Changing a minibinder against a Suppressor of fused-like protein

The binder covers an exposed strand of its target, the helix and loops beside that strand, and a neighboring patch of tyrosines and aspartates. The target is a Suppressor of fused-like domain-containing protein from leotiomyceta, and the binder has 65 residues. None of these binders has been made or assayed, so structures and outcomes alike are predictions.

Target sequence: MASESNMAICQAVVDAFKVRPKIMSYKDDNNKSETYIATSFNCPTPGINSYSTLELSDYPLMKDGVEHSVRLEILFACANDIDYWGNVIATAAFFIINDKWFCGPGVVYQDMVKIYDPKAKLQHLYFTTPFLWGDKPQTMYLPDKTVAFLQAILISESERLYLAEHGPDAFETLLQSEDADIANYEREPVV

Starting binder: MFEFEAEGVRTPEDFREAKAEAFRRMREAGLDPDFIFDPLDPDINLEVTFVFHNRKLRVSARRRR

The binder's second strand pairs with the target's strand, its first helix faces the tyrosine patch, and a long loop lies along target Arg20 to Met24. Each mutant is built from and compared with the parent, meaning the best design so far. All changes are in the binder.

What does E3R, in the first strand, do?

Prediction: The change is predicted to be tolerated, and the parent stays. Neither glutamate nor arginine keeps contact with the target, which probably explains why reversing the charge matters little.

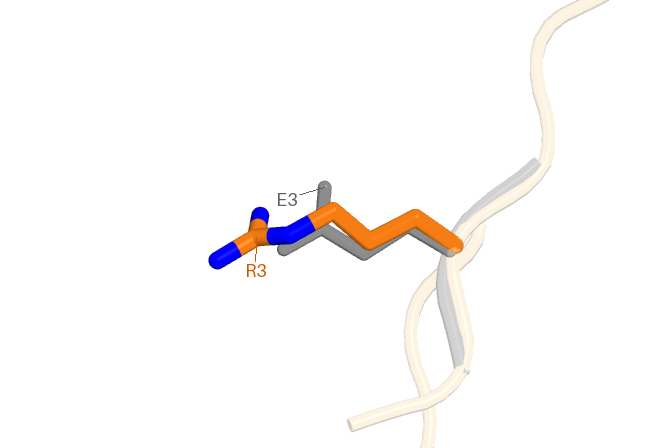
E3R, with the old side chain gray and the new one orange; target residues, blue in close-ups, are too distant to appear here. The close-ups each come from a single predicted structure, whose polar contacts are dashed; only those that persist from model to model count as bonds in the text.

How does F15L/F37D/P39L, spanning the first helix and long loop, fare?

Prediction: This mutant is far less likely to bind, by the model. In the parent, Phe15 nestles among target Asp83, Tyr84, Asn87 and Tyr116, while binder Phe37 and Pro39 cover target Ile23. The mutant cannot be placed reliably, and its changes cannot be judged separately here.

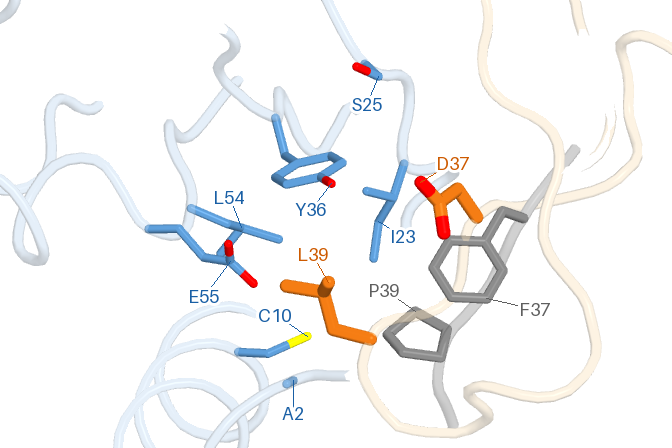
P39L and F37D, with target residues including Cys10, Ile23 and Tyr36.

What follows from L40I in the long loop?

Prediction: Predicted binding is about the same, so Leu40 stays. Isoleucine still rests against target Arg20 but gives up a backbone hydrogen bond to it and the contact with target Val14. A new contact between binder Pro39 and target Pro21 may compensate.

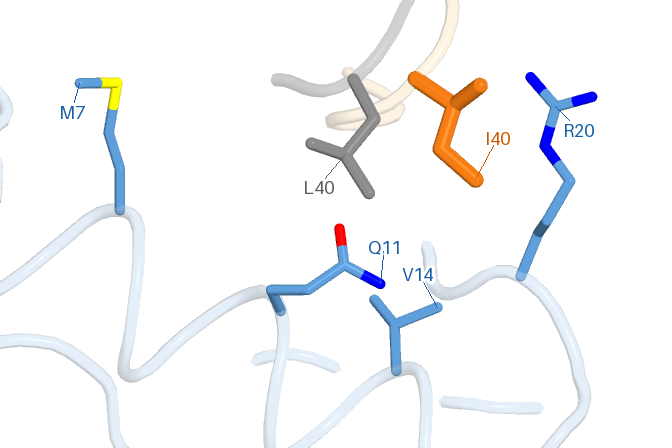
L40I beside target Met7, Gln11, Val14 and Arg20.

What happens with F15L alone?

Prediction: There is a large predicted loss. No dependable bound arrangement emerges, so this change suffices to undo the modelled interface. Leucine is hydrophobic too, but probably cannot replace a broad, flat ring against target Tyr84 and Tyr116.

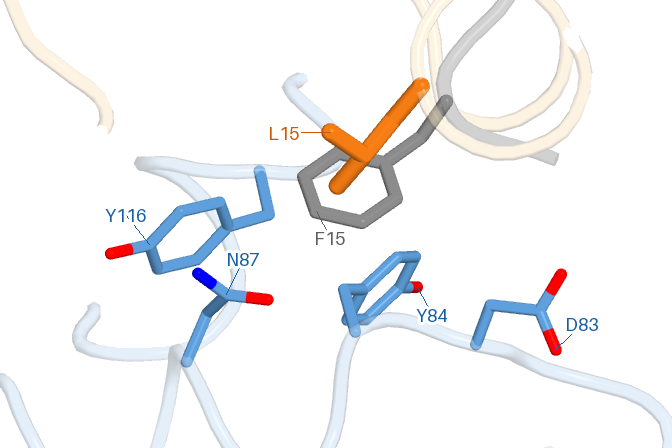
F15L among target Asp83, Tyr84, Asn87 and Tyr116.

Does D34Q, in the long loop, alter binding?

Prediction: It is predicted to be neutral and is not kept. Both residues hydrogen-bond to target Lys22 through the binder's backbone, an interaction that needs no particular side chain.

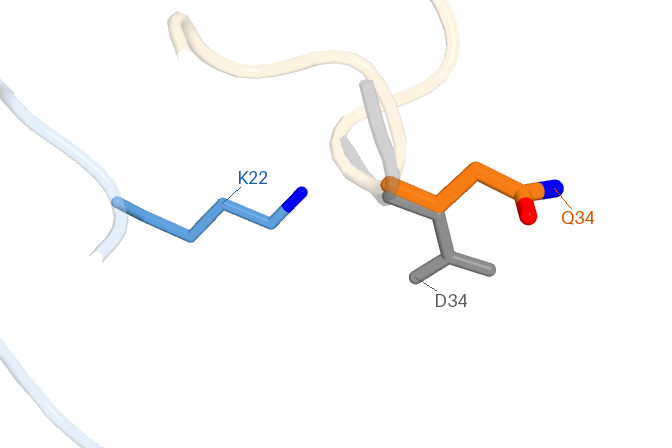
D34Q next to target Lys22.

What about P12R/F50M/H53R, in the first helix and second strand?

Prediction: The mutant is expected to be a weaker binder. Arg12 and Arg53 form salt bridges with target Glu186 and Asp29, respectively, and Met50 preserves the strand pairing. However, Pro12's contact with target Asp117 disappears. Giving up the rigid proline or the Phe50 ring may outweigh the new charge pairs.

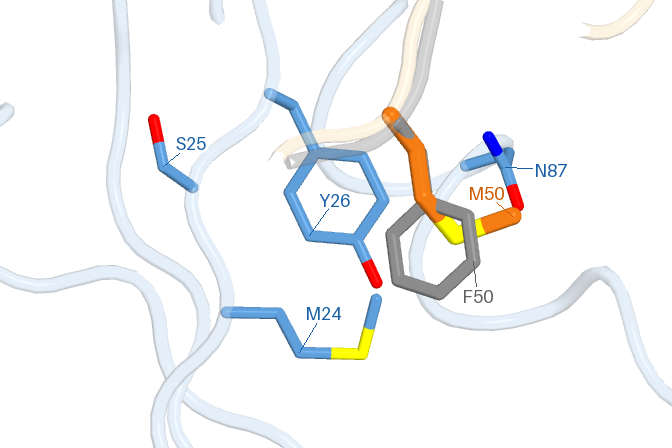
F50M with target Met24, Ser25, Tyr26 and Asn87.

How does P12A/K19L/I36V, in the first helix and long loop, compare?

Prediction: It is predicted to bind much more weakly. Ala12 only grazes target Tyr84, and Val36 hardly reaches target Lys22 and Met24, where the larger originals sit snugly. Leu19 cannot make lysine's hydrogen bond to the backbone of target Asp83. Any of these may contribute.

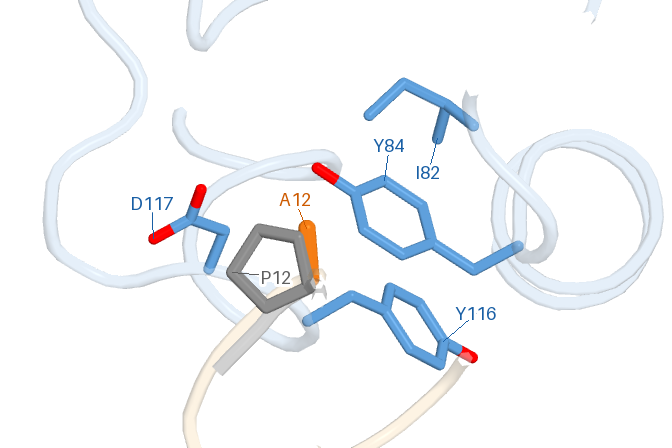
P12A near target Ile82, Tyr84, Tyr116 and Asp117.

What is the effect of R16T in the first helix?

Prediction: The result is a predicted loss. Arg16 forms a salt bridge with target Asp83 and a hydrogen bond to the backbone of target Asp81. Threonine hydrogen-bonds to Asp83 but loses both original bonds, suggesting that this acidic loop suits a long, positive side chain.

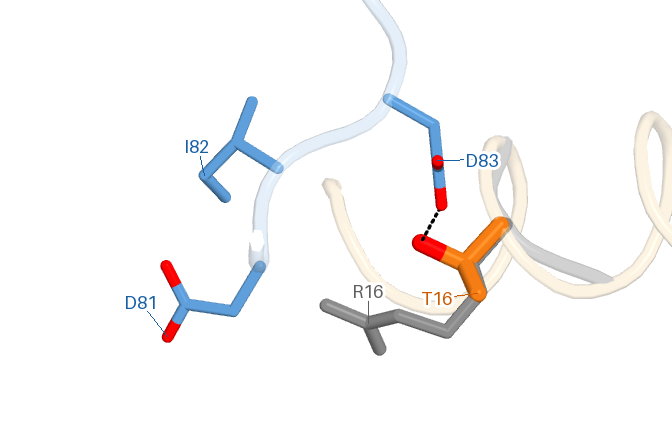
R16T facing target Asp81, Ile82 and Asp83.

What comes of I36W/H53D/R55W, in the second strand and the loops on either side?

Prediction: The combination is predicted to be severely damaging. Trp36 loses isoleucine's contact with target Met24, Asp53 puts a negative charge beside target Asp29, and Trp55 drops arginine's hydrogen bond to the backbone of target Ile115. The long loop also loses backbone hydrogen bonds to the target. Repulsion and poor fit are both plausible causes.

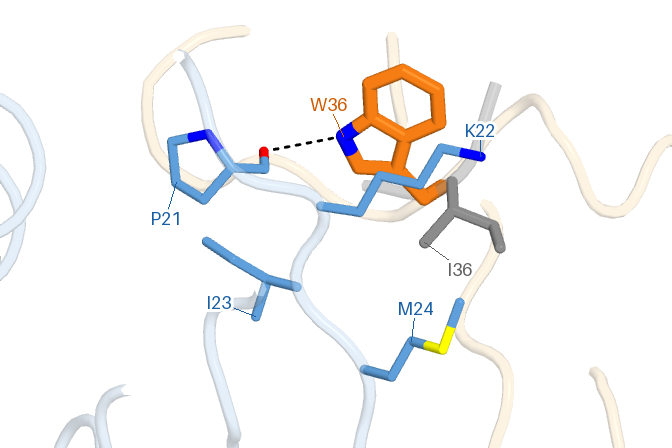
I36W alongside target Pro21, Lys22, Ile23 and Met24.

How does the first helix respond to F15I?

Prediction: By the model, binding becomes far less likely. As with leucine, no trustworthy placement is found. The target's tyrosine patch seems to need more than a smaller aliphatic side chain offers.

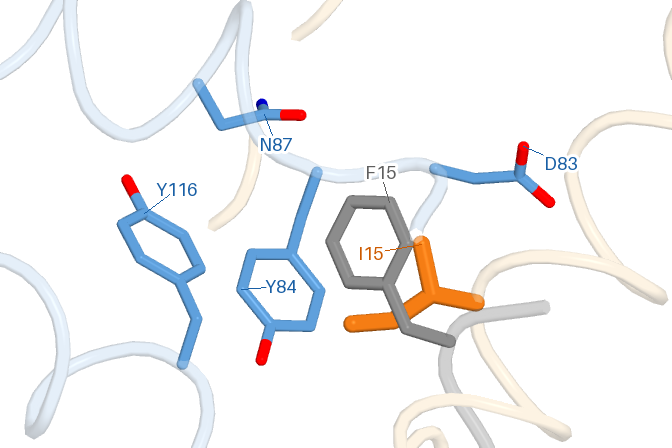
F15I with target Asp83, Tyr84, Asn87 and Tyr116.

What does T49N do in the second strand?

Prediction: This mutant is expected to be a much weaker binder. Like threonine, asparagine hydrogen-bonds to target Ser25 and touches target Lys27, and it adds a bond to the Ser25 backbone. Binder Leu40 loses its backbone bond to target Arg20, but that also happens in the tolerated L40I. The contacts do not explain this result.

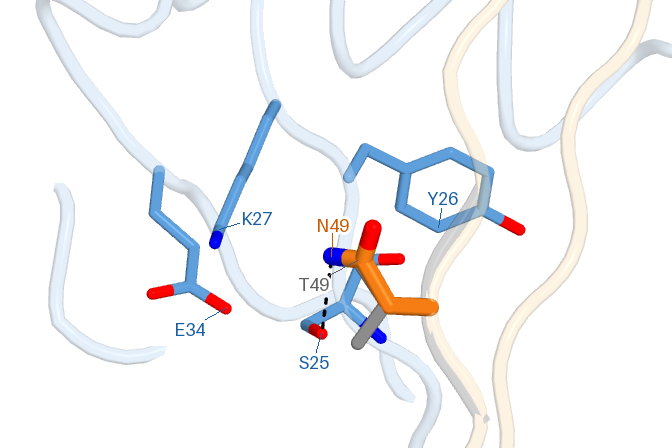
T49N near target Ser25, Tyr26, Lys27 and Glu34.

And V48M, one position earlier?

Prediction: It is predicted to bind more weakly. The backbone bond to target Ser25 persists, and binder Arg58 gains a salt bridge with target Asp29, so the contacts offer no clear cause. Valine's branched shape may support the strand better.

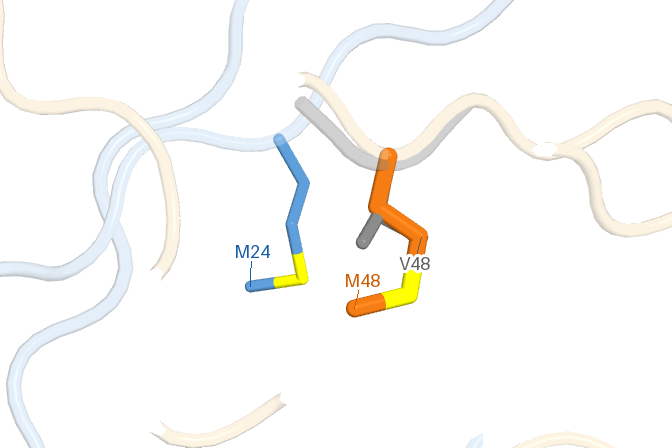
V48M beside target Met24.

How does F15Y/D38S/F52V, spread over helix, loop and strand, perform?

Prediction: It brings a large predicted loss. Tyr15 still meets the target's tyrosines but not its Asp83 or Asn87. Ser38 trades the salt bridge with target Arg20 for a hydrogen bond to the backbone of target Pro21. Val52 touches target Tyr26 and Phe94 instead of Tyr116. No single change can be assigned the blame.

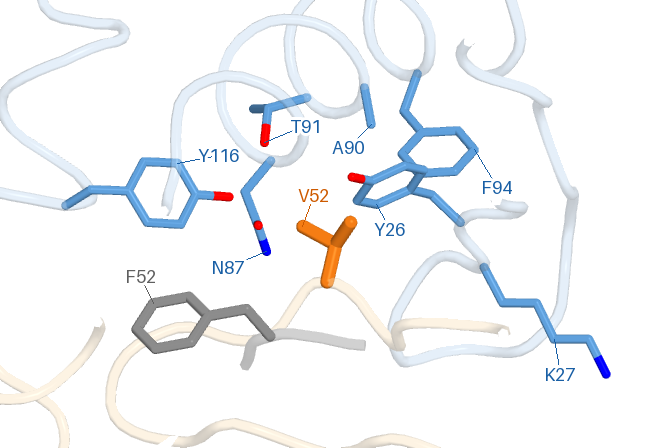
F52V with target residues including Tyr26, Lys27, Phe94 and Tyr116.

What results from F37M in the long loop?

Prediction: The mutant is predicted to bind more tightly and becomes the parent. Methionine keeps the backbone bond and side-chain contact with target Ile23 and also reaches target Tyr36, which gains a hydrogen bond with binder Glu47. A flexible hydrophobic chain may follow this surface better than a rigid ring.

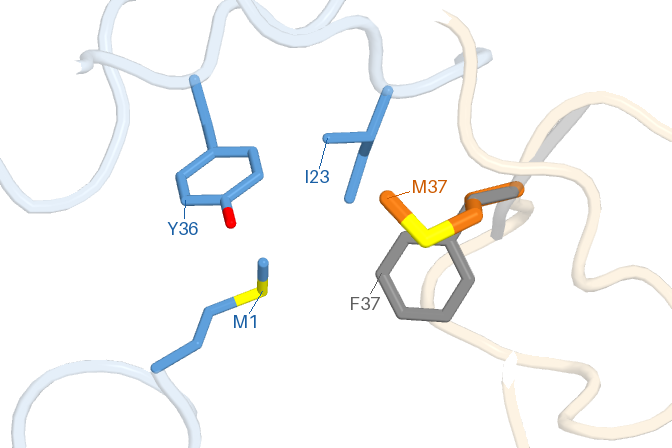
F37M with target Met1, Ile23 and Tyr36.

What does P39K/V48K/F52L, in the long loop and second strand, do to this parent?

Prediction: The mutant is far less likely to bind, by the model, and has no reliable bound structure. In the parent, Pro39 lies against target Cys10, Pro21 and Ile23, Val48 pairs with target Ser25, and Phe52 meets target Tyr116. Lysine probably suits Pro39's nonpolar surroundings poorly, though that change is not isolated.

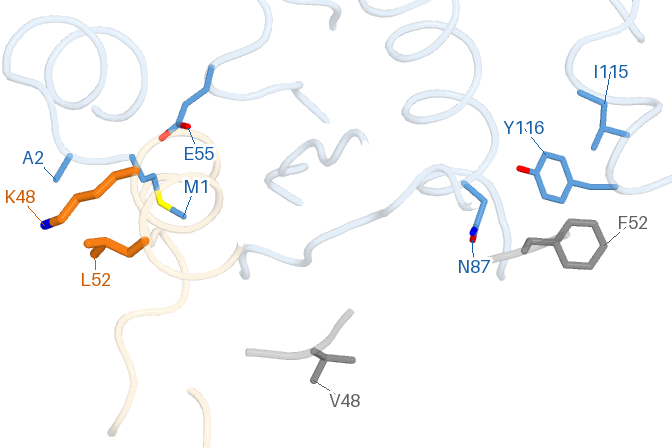
F52L and V48K laid onto the parent's pose, with target residues including Glu55, Asn87, Ile115 and Tyr116.

Where does F15I/M37Y/H53Y, in helix, loop and strand, lead?

Prediction: It is expected to be a much weaker binder. Tyr37 still touches target Ile23 and Tyr36 but loses the backbone bond to Ile23, while Tyr53 stays against target Asp29. Ile15 no longer reaches target Asp83 or Asn87 and, given its earlier result alone, is a likely contributor.

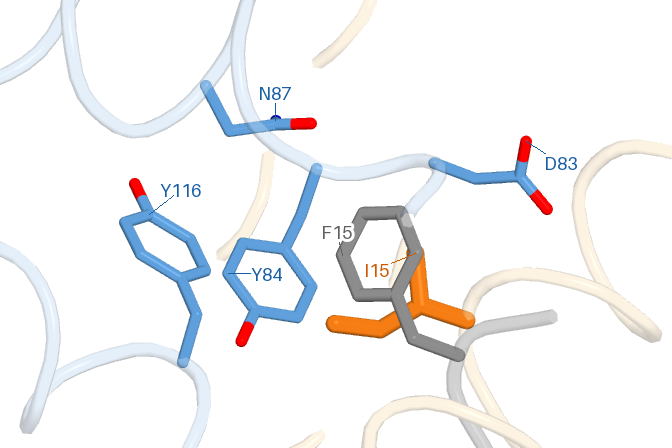
F15I amid target Asp83, Tyr84, Asn87 and Tyr116.

What is the effect of E3R/G8N/I44K, in the first strand and loops?

Prediction: The combination is predicted to be advantageous and becomes the parent. None of the new residues holds a lasting contact with the target, and the former Ile44 only brushes target Lys22. The backbone bond to that lysine shifts from binder Asp34 to Pro33. The contacts leave the gain unexplained, although an effect on the binder's own fold is possible.

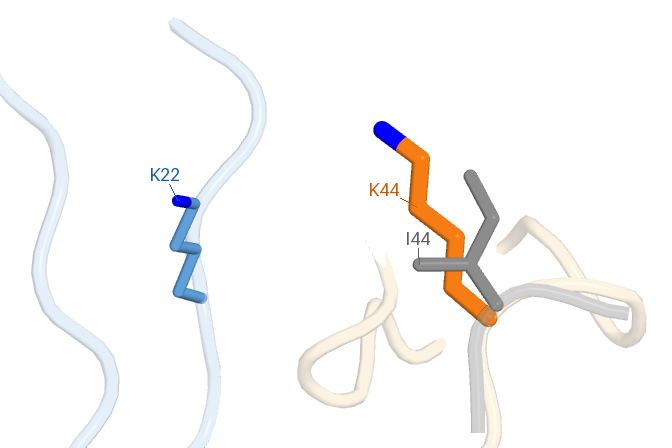
I44K near target Lys22.

The best design overall carries E3R/G8N/F37M/I44K, a large predicted gain over the start, and its interface is modelled with confidence.

Final binder: MFRFEAENVRTPEDFREAKAEAFRRMREAGLDPDFIMDPLDPDKNLEVTFVFHNRKLRVSARRRR

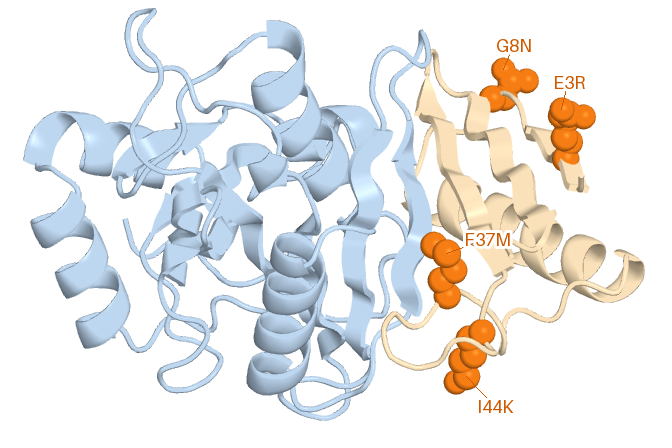
The final complex, with the target pale blue, the binder pale orange and side chains that differ from the start as orange spheres.

The predictions favor a binder that sets Phe15 against target Tyr84 and Tyr116, flanked by binder Pro12 and Phe52, with a long, positive Arg16 reaching target Asp83. They favor backbone pairing from binder positions 48 and 50 to target Ser25 and Lys27, with branched Val48 and Thr49 retained. In the binder's long loop, the preferred pattern is hydrophobic Ile36, flexible Met37 and compact Pro39 around target Ile23, with binder Asp38 opposite target Arg20. Binder positions 3, 34 and 40 tolerate the substitutions tried.

The clearest changes to avoid are leucine or isoleucine at binder position 15 and asparagine at 49, followed by threonine at 16 and methionine at 48. With less certainty, since the evidence comes from combined changes, the predictions also disfavor shrinking the hydrophobic contacts, placing charges at 37 or 39, and setting an acidic side chain beside target Asp29.